The site on this target, uroporphyrinogen-III synthase from Agrococcus, poses a mixed chemical problem. Nonpolar leucine, valine and proline side chains lie alongside arginines, acidic residues and a glycine-rich loop, so a binder has to cover greasy surface while accommodating the polar groups around it.

Target sequence: MRVLIPRGGSWGDEVARLVAAAGFEPVVRPLVRTVPAEDQDALGRELARLADGGFDWLVVTSRSTVPVLPPVPGSVRVAAVGAATAAALRERGVPVDFVPARQSAAGLVAEWPVREGSAFWPRALDARPTVAEGLRRHGMRVTDVVAYRTVPVDAPALERGEPPIDAALVTSGSIARQVARLGLPAGARVIAIGEQTAEDCRALGLPVAGVAAQPSPAALVEALRASASEGA

Starting nanobody: QVQLVETGGGLVQAGGSLRLSCATSGFTIKDYYAGWYRQAPGKERELVASITPGGIAFYADSVKGRFTISRDNAKNTISLEMNSLKPDDTAVYYCNIWDLEDGEPLNWGQGTQVTVSS

Computed backbone of the complex, before any changes:
């Protein structure tokens, strides 16, 4: 079973190792890349406010945000959407004060621990408004800014691979759009990193065969294994 | 292969100055974020200064106004000018670089010890 892994780097290496340990063939093929936000002045102004301690909370909903961050003052509390994002923050020396038990934007909003104060949310260009709207309903003053964009890479059609892929691990809406554009081979299945990504895949007509219980490499590969056991 | 070598540490009296340098090899740094971290005994490593590929610098509150990070892309070096040093600045200092795509520090060097006496 050949499994498309749509990101490289250390994340891709870890997923490839877990896919191989599960008895499948990893195919690491980056489909998107992360590029700077277009409005660097707006981003720079809000990052300067963060660095000056001008927010009560920093909210981080993707590992892709972490490289953009300045040093974070100890006066700023930090929320991470999940364990992988929290680990990336901790590697930078940024303590994490809150991670929801349900590791998703929805869980972060549902379990949000306070009812007032300011929150800063540096986000993807195409991030859904779920976090900002949800935190505002809790009484937070939310400032958001585009911190990065995700763009497609120029990649060969997926259906022309020889041998073709049997599954694709899909970790974002932008990756879902690329898989759809490049052509998922007939009979191949999609494993989504979370329910929002699964909805994005379904809207594109992609065959979602599983959804990871957590947005982690281990949970993604476990969903892959479970799907392969049922559909074999 | 990416290698990072920190130099310029030493013993200095409070109020003194040091300049740290980070030589990088195995690639060109121009498209990378860069930063200086420090680790005091018994504490976690923390980012104290960072600089974007475009040269925008940020500082932790504890060093703001006293430290200056800079980069020289032609020489593949990252520097930290440290002024008005305090005993609390005593730590091993590490440089690192990261890109926007992967986001993780590439490698850790051995660091350079900075000791600030009263």
């Amino acid at each position: 079973m050949r499994v498309l892994i749509p990101r490289g780097g250390s994340w891709g290496d870890e997923v490839a190792r877990l896919v191989a340990a599960a008895g499948f063939e990893p195919v690491v093929r980056p489909l998107v890349r992360t590029v700077p936000a277009e409005d660097q002045d707006a981003l720079g102004r809000e990052l300067a406010r963060l660095a000056d301690g001008g927010f009560d909370w920093l909210v981080v909903t993707s590992r892709s945000t972490v490289p953009v961050l300045p040093p974070v003052p100890g006066s700023v509390r930090v929320a991470a959407v999940g364990a992988a994002t929290a680990a990336a923050l901790r590697e930078r020396g940024v303590p994490v004060d809150f991670v929801p038990a349900r590791q998703s934007a929805a869980g972060l909003v549902a379990e949000w621990p306070v009812r007032e104060g300011s929150a800063f949310w540096p986000r993807a260009l195409d991030a859904r408004p779920t976090v900002a709207e949800g935190l505002r309903r809790h009484g937070m003053r939310v400032t958001d800014v585009v911190a990065y964009r995700t763009v497609p890479v120029d990649a060969p059609a997926l259906e022309r691979g020889e041998p073709p892929i049997d599954a694709a691990l899909v970790t974002s809406g932008s990756i879902a759009r690329q898989v759809a554009r490049l052509g998922l081979p007939a009979g191949a299945r999609v494993i989504a990193i979370g329910e929002q990504t699964a909805e994005d895949c379904r809207a594109l007509g992609l065959p979602v065969a599983g959804v990871a219980a957590q947005p982690s490499p281990a949970a993604l590969v476990e969903a892959l294994r479970a799907s392969a056991s049922e559909g074999a | 292969q990416v290698q990072l070598v920190e130099t310029g540490g030493g013993l200095v009296q409070a109020g003194g100055s040091l300049r740290l340098s980070c030589a990088t090899s195995g690639f060109t740094i121009k498209d990378y974020y860069a930063g200086w971290y420090r680790q005091a005994p018994g504490k976690e490593r923390e980012l104290v200064a960072s600089i974007t590929p475009g040269g925008i610098a940020f500082y932790a509150d504890s060093v703001k106004g006293r430290f200056t990070i800079s980069r020289d892309n032609a020489k593949n070096t990252i520097s930290l000018e440290m002024n008005s040093l305090k005993p609390d600045d005593t730590a091993v200092y590490y440089c690192n670089i990261w890109d926007l795509e992967d986001g993780e520090p590439l490698n850790w060097g051995q660091g350079t010890q900075v000791t600030v006496s009263s």

Residues are numbered sequentially along each chain, not by an antibody scheme. All structures here are predictions, and every verdict on binding is computed from their interfaces rather than measured. Each design modifies the incumbent, the best design so far, which at first is the starting nanobody.

## Positions 58 and 59

Problem: What follows from changing the binder's Phe58 to Glu and Tyr59 to Met, both in CDR2?

Solution: Predicted binding is greatly reduced, and the incumbent stays. Phe58 rests against the target's Leu47 and Pro70, while Tyr59 only grazes Ala51 and Pro71. The new design has no reliable pose. A carboxylate probably suits that nonpolar patch poorly, but the two substitutions cannot be separated.

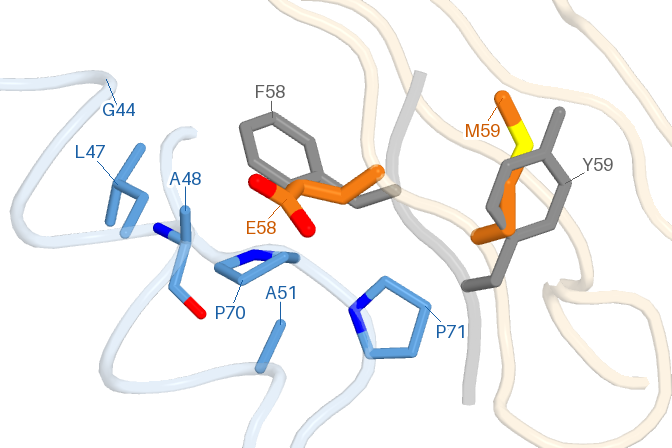
Phe58 to Glu and Tyr59 to Met near the target's Leu47, Ala51, Pro70 and Pro71, with old side chains gray, new ones orange and target residues blue. Here and below, any dashes link polar atoms that lie close in one sampled model; the description keeps to bonds found in a majority of the models.

## Positions 58 and 100

Problem: How does the nanobody fare with Phe58 to Asn in CDR2 and Leu100 to Met in CDR3?

Solution: It scores far below the incumbent, and both substitutions are dropped. Besides the Phe58 ring, it gives up the branched Leu100, which lies against the target's Thr34, Val35, Pro36 and Pro67. No trustworthy pose emerges, and either change could be responsible.

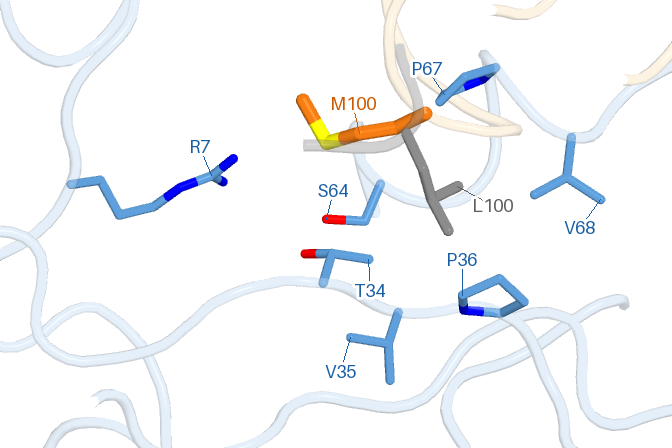
Leu100 to Met, with the variant laid onto the earlier pose, near the target's Thr34, Val35, Pro36 and Pro67.

## Position 99

Problem: What does Asp99 to Trp do in CDR3?

Solution: This design underperforms in silico and is set aside. Asp99 merely brushes the target's Pro67, and Trp finds no lasting partner. The pose shifts: the binder's Trp98 loses its hydrogen bond to the Pro67 backbone, and Leu100 leaves the target's Val35 and Pro36. The bulky ring may unsettle the loop that positions these neighbours.

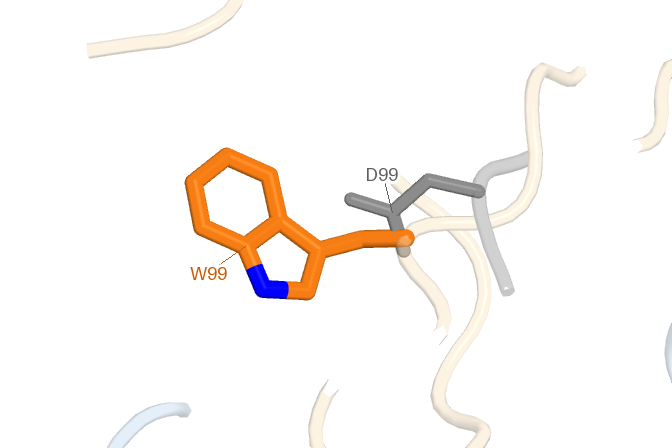
Asp99 to Trp, with no target residue near enough to be drawn.

## Position 50

Problem: What comes of Ser50 to Thr in CDR2?

Solution: Predicted binding is improved, and this design becomes the incumbent. Ser50 sits at the fringe of the target's Leu69, Pro70 and Pro71, whereas Thr packs against Pro71. The binder's framework Leu47 also gains contact with the target's Arg92. The added methyl group plausibly fills a small gap beside the proline ring.

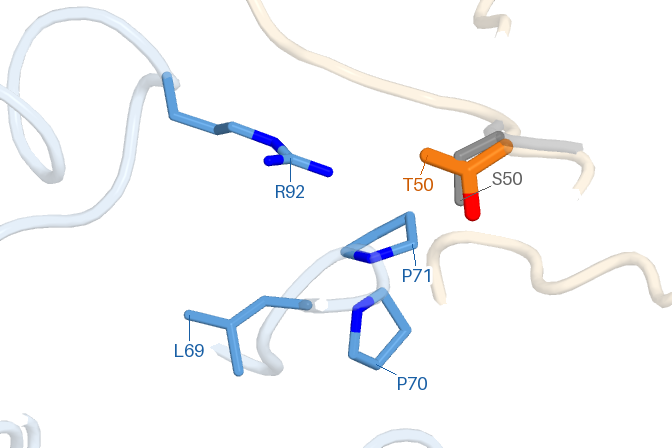
Ser50 to Thr beside the target's Leu69, Pro70, Pro71 and Arg92.

## Positions 58 and 102

Problem: What is the effect of Phe58 to Ala together with Asp102 to Glu in CDR3?

Solution: A much weaker binder is expected, so neither is kept. In the incumbent, Phe58 covers the target's Leu47, Ala48 and Pro70; Ala reaches only Pro70. Asp102 hydrogen-bonds to the target's Ser10 and, through backbone, to Arg63, while the longer Glu simply leans on Gly9. Both losses may matter, and new packing by the binder's Thr50 on Pro70 and Ile56 on Gly44 does not compensate.

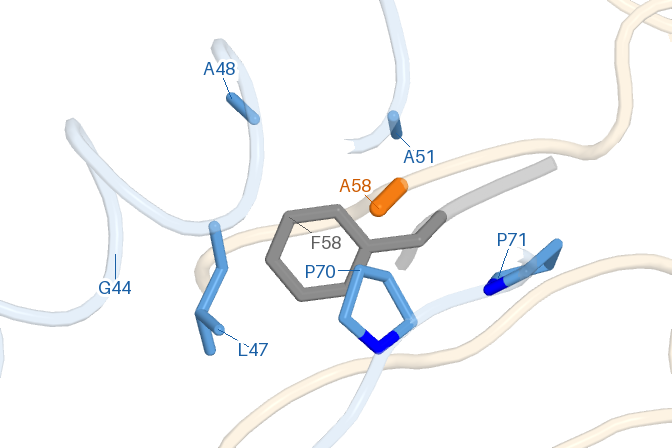
Phe58 to Ala facing the target's Leu47, Ala48 and Pro70.

## Asparagine at 58

Problem: How does Phe58 to Asn behave on its own?

Solution: The design falls far below the incumbent in silico and is discarded. The ring's packing on the target's Leu47, Ala48 and Pro70 gives way to no dependable pose at all. A small polar amide is probably poor cover for this hydrocarbon surface, which could also account for the earlier pairing with Met100.

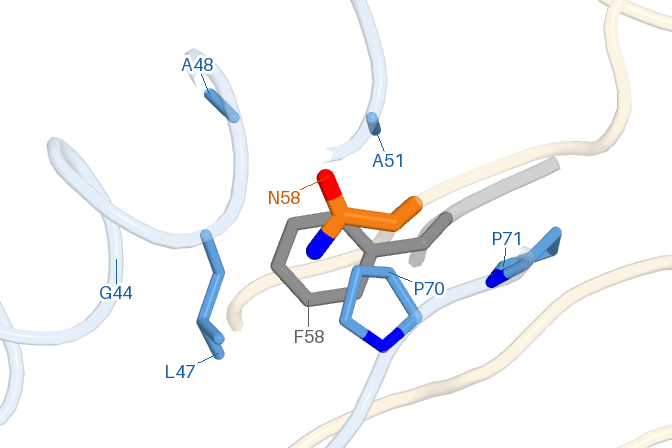
Phe58 to Asn near the target's Leu47, Ala48 and Pro70.

## Threonine at 58

Problem: And what about Phe58 to Thr?

Solution: Predicted binding is sharply reduced, leaving the incumbent in place. The complex cannot be modelled with confidence. Thr offers a methyl group but is probably too short and polar to span the target's Leu47, Ala48 and Pro70 as Phe does.

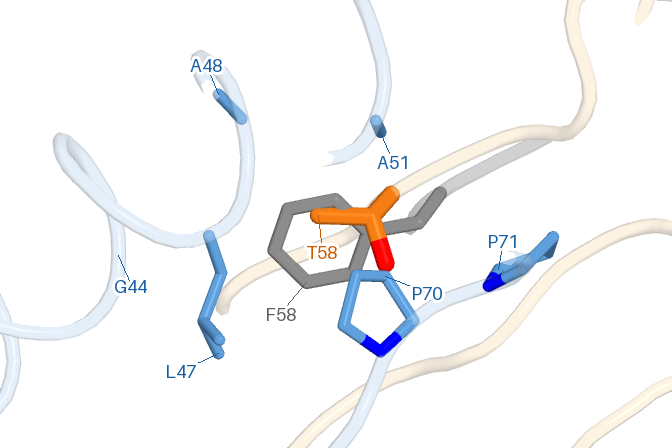
Phe58 to Thr near the target's Leu47, Ala48 and Pro70.

## Positions 103 and 105

Problem: How does CDR3 respond to Gly103 to Glu and Pro105 to Trp?

Solution: The design scores below the incumbent and goes no further. Gly103 lightly touches the target's Pro67, Glu there holds no stable contact, and neither Pro nor Trp at 105 engages the target. Between them, the binder's Glu104 loses its salt bridge to the target's Arg63. Replacing a flexible glycine and a rigid proline together may reshape the loop.

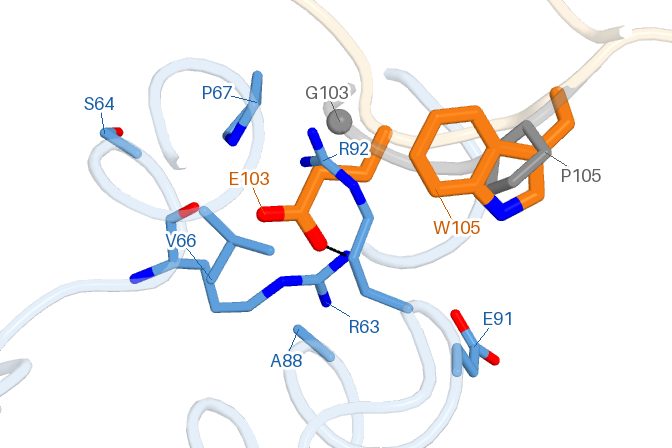
Gly103 to Glu and Pro105 to Trp near the target's Arg63, Pro67 and Glu91.

## Methionine at 58

Problem: Where does Phe58 to Met leave the design?

Solution: It underperforms heavily in silico, and Phe stays. Met still meets the target's Leu47 and Pro70 but misses Ala48, while the binder's Ala60 picks up Pro71. Nonpolar character alone seems insufficient: a flexible chain may not reproduce the fit of a flat ring.

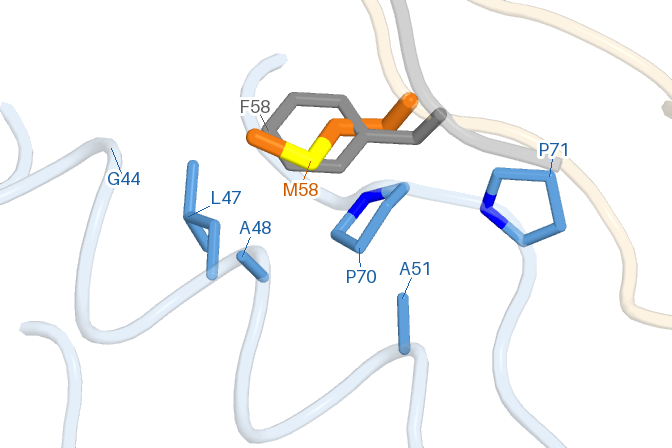
Phe58 to Met against the target's Leu47, Ala48 and Pro70.

## Positions 52 and 102

Problem: What happens with Thr52 to Leu in CDR2 and Asp102 to Asn in CDR3?

Solution: The pair outperforms the incumbent in silico and replaces it. Thr52 has no consistent contact, while Leu just reaches the target's Gln40, Leu47 and Val68. Asn102 trades the hydrogen bonds of Asp to Ser10 and Arg63 for light contact with the target's Arg7, Gly8, Gly9 and Arg63.

Elsewhere, the binder's Tyr37 gains a hydrogen bond to Arg92, Tyr33 packs on Pro67, and Trp98 packs on Val66 but loses its bond to the Pro67 backbone. The benefit may come from this wider resettling, and neither substitution can be credited alone.

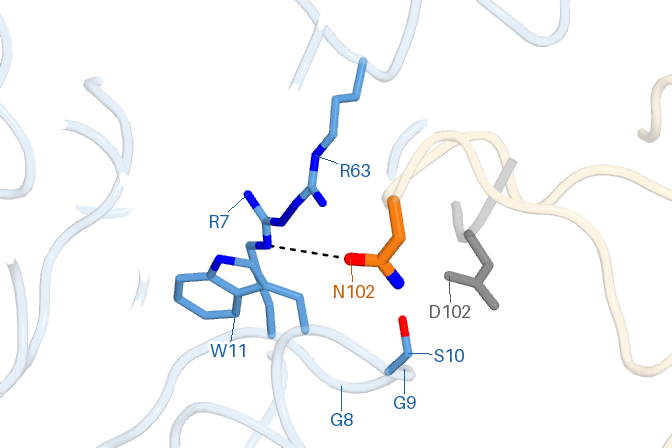
Asp102 to Asn beside the target's Arg7, Gly8, Gly9, Ser10 and Arg63.

## Position 103

Problem: What does Gly103 to Asn change?

Solution: The result is expected to be a stronger binder and takes over as the incumbent. Gly103 only skims the target's Arg63, Pro67 and Ala88. Asn makes a backbone hydrogen bond with Arg63, and both packs against and hydrogen-bonds to Ser64. The binder's Asn102 also settles onto Gly8 and Gly9, bonding to the Gly9 backbone.

A short, neutral amide appears well matched to this polar spot. Its gains seem to outweigh lost packing of the binder's Trp98 on Glu91 and Arg92, and of Leu100 on Val35.

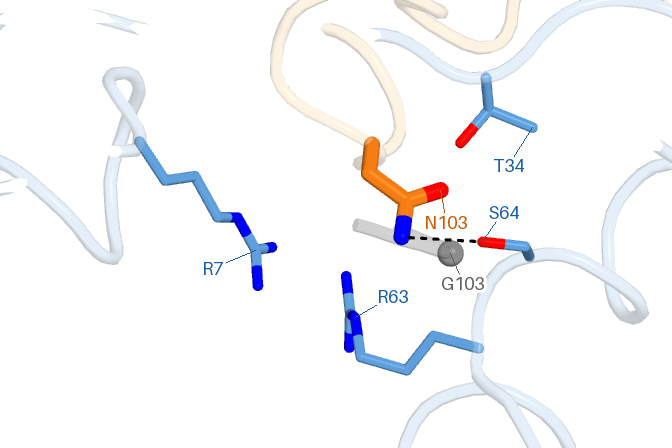
Gly103 to Asn, with the old binder laid onto the new pose, near the target's Arg63 and Ser64.

## Valine at 50

Problem: How does Thr50 to Val compare?

Solution: Predicted binding is essentially unchanged, so the incumbent keeps Thr. By now Thr50 hydrogen-bonds to the target's Arg92. Val, similar in shape but without a hydroxyl, makes only glancing contact with Pro67, Leu69, Pro70, Pro71 and Arg92. Taken with the earlier gain over Ser, this suggests that a small branched shape matters more than the hydrogen bond.

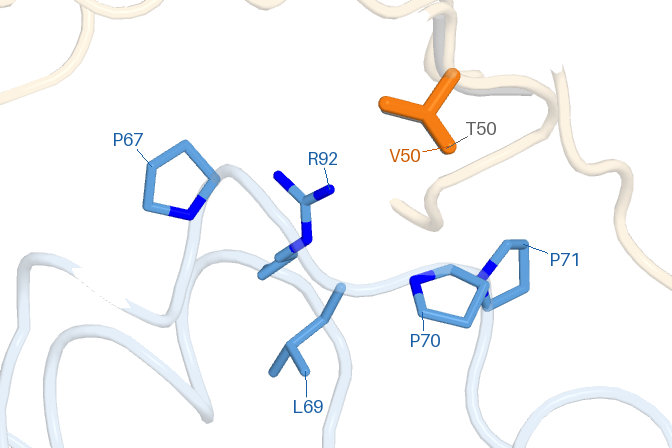
Thr50 to Val near the target's Pro67, Pro70, Pro71 and Arg92.

## Position 104

Problem: What results from Glu104 to Tyr in CDR3?

Solution: The design scores below the incumbent and is not retained. Glu104 now lies against the target's Gly9 and Ser10, hydrogen-bonding to both the backbone and side chain of Ser10. Tyr instead packs on Arg63 and hydrogen-bonds to it. The carboxylate's hold on the glycine-rich loop is apparently worth more.

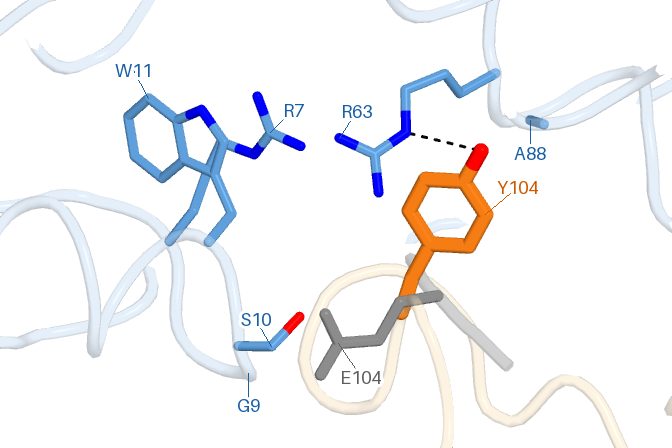
Glu104 to Tyr among the target's Gly9, Ser10 and Arg63.

## Tryptophan at 58

Problem: What is the outcome of Phe58 to Trp?

Solution: Predicted binding is far weaker, and the incumbent stands. Trp keeps the contacts with the target's Leu47, Ala48 and Pro70 and adds Ala51 and Pro71, so the contacts do not explain the drop. The larger ring may simply fit less well.

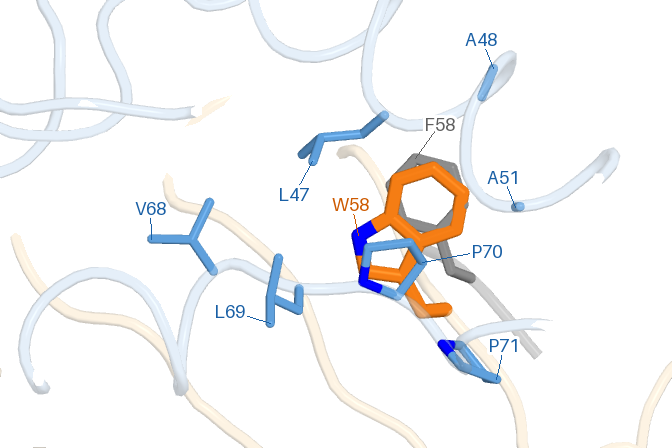
Phe58 to Trp against the target's Leu47, Ala48, Ala51, Pro70 and Pro71.

## What this target wants

The best design carries Ser50 to Thr, Thr52 to Leu, Asp102 to Asn and Gly103 to Asn. It far outperforms the starting nanobody in silico, with a confidently predicted interface.

Its sequence: QVQLVETGGGLVQAGGSLRLSCATSGFTIKDYYAGWYRQAPGKERELVATILPGGIAFYADSVKGRFTISRDNAKNTISLEMNSLKPDDTAVYYCNIWDLENNEPLNWGQGTQVTVSS

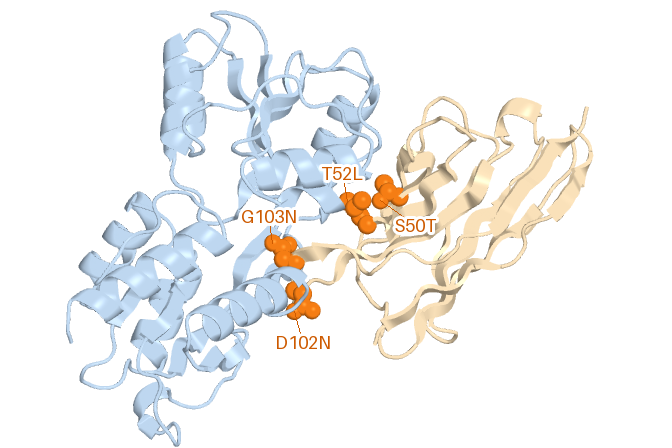
The whole final complex, with the target pale blue, the binder pale orange and side chains that differ from the start as orange spheres.

On the nonpolar side, the predictions favor Phe at binder position 58, over the target's Leu47, Ala48 and Pro70, and a small branched residue, Thr or Val, at 50. Other binder residues support the modelled interface but were never varied: Tyr33 and Trp98 on the target's Pro67, Pro53 on Pro36, Leu47 and Ala60 on Pro71, and Tyr37 and Trp108 hydrogen-bonding to Arg92 and Glu91 respectively.

On the polar side, they favor hydrogen-bonding side chains in CDR3: Asn103 at the target's Arg63 and Ser64, Glu104 at Ser10, and Asn102 at Gly8 and Gly9, though Asn102 was tested only together with Leu52.

The predictions argue against Trp at 99, Tyr at 104, and Glu103 combined with Trp105. Most of all they argue against replacing Phe58, since every design that does so, even with another nonpolar or aromatic residue, is expected to bind far more weakly.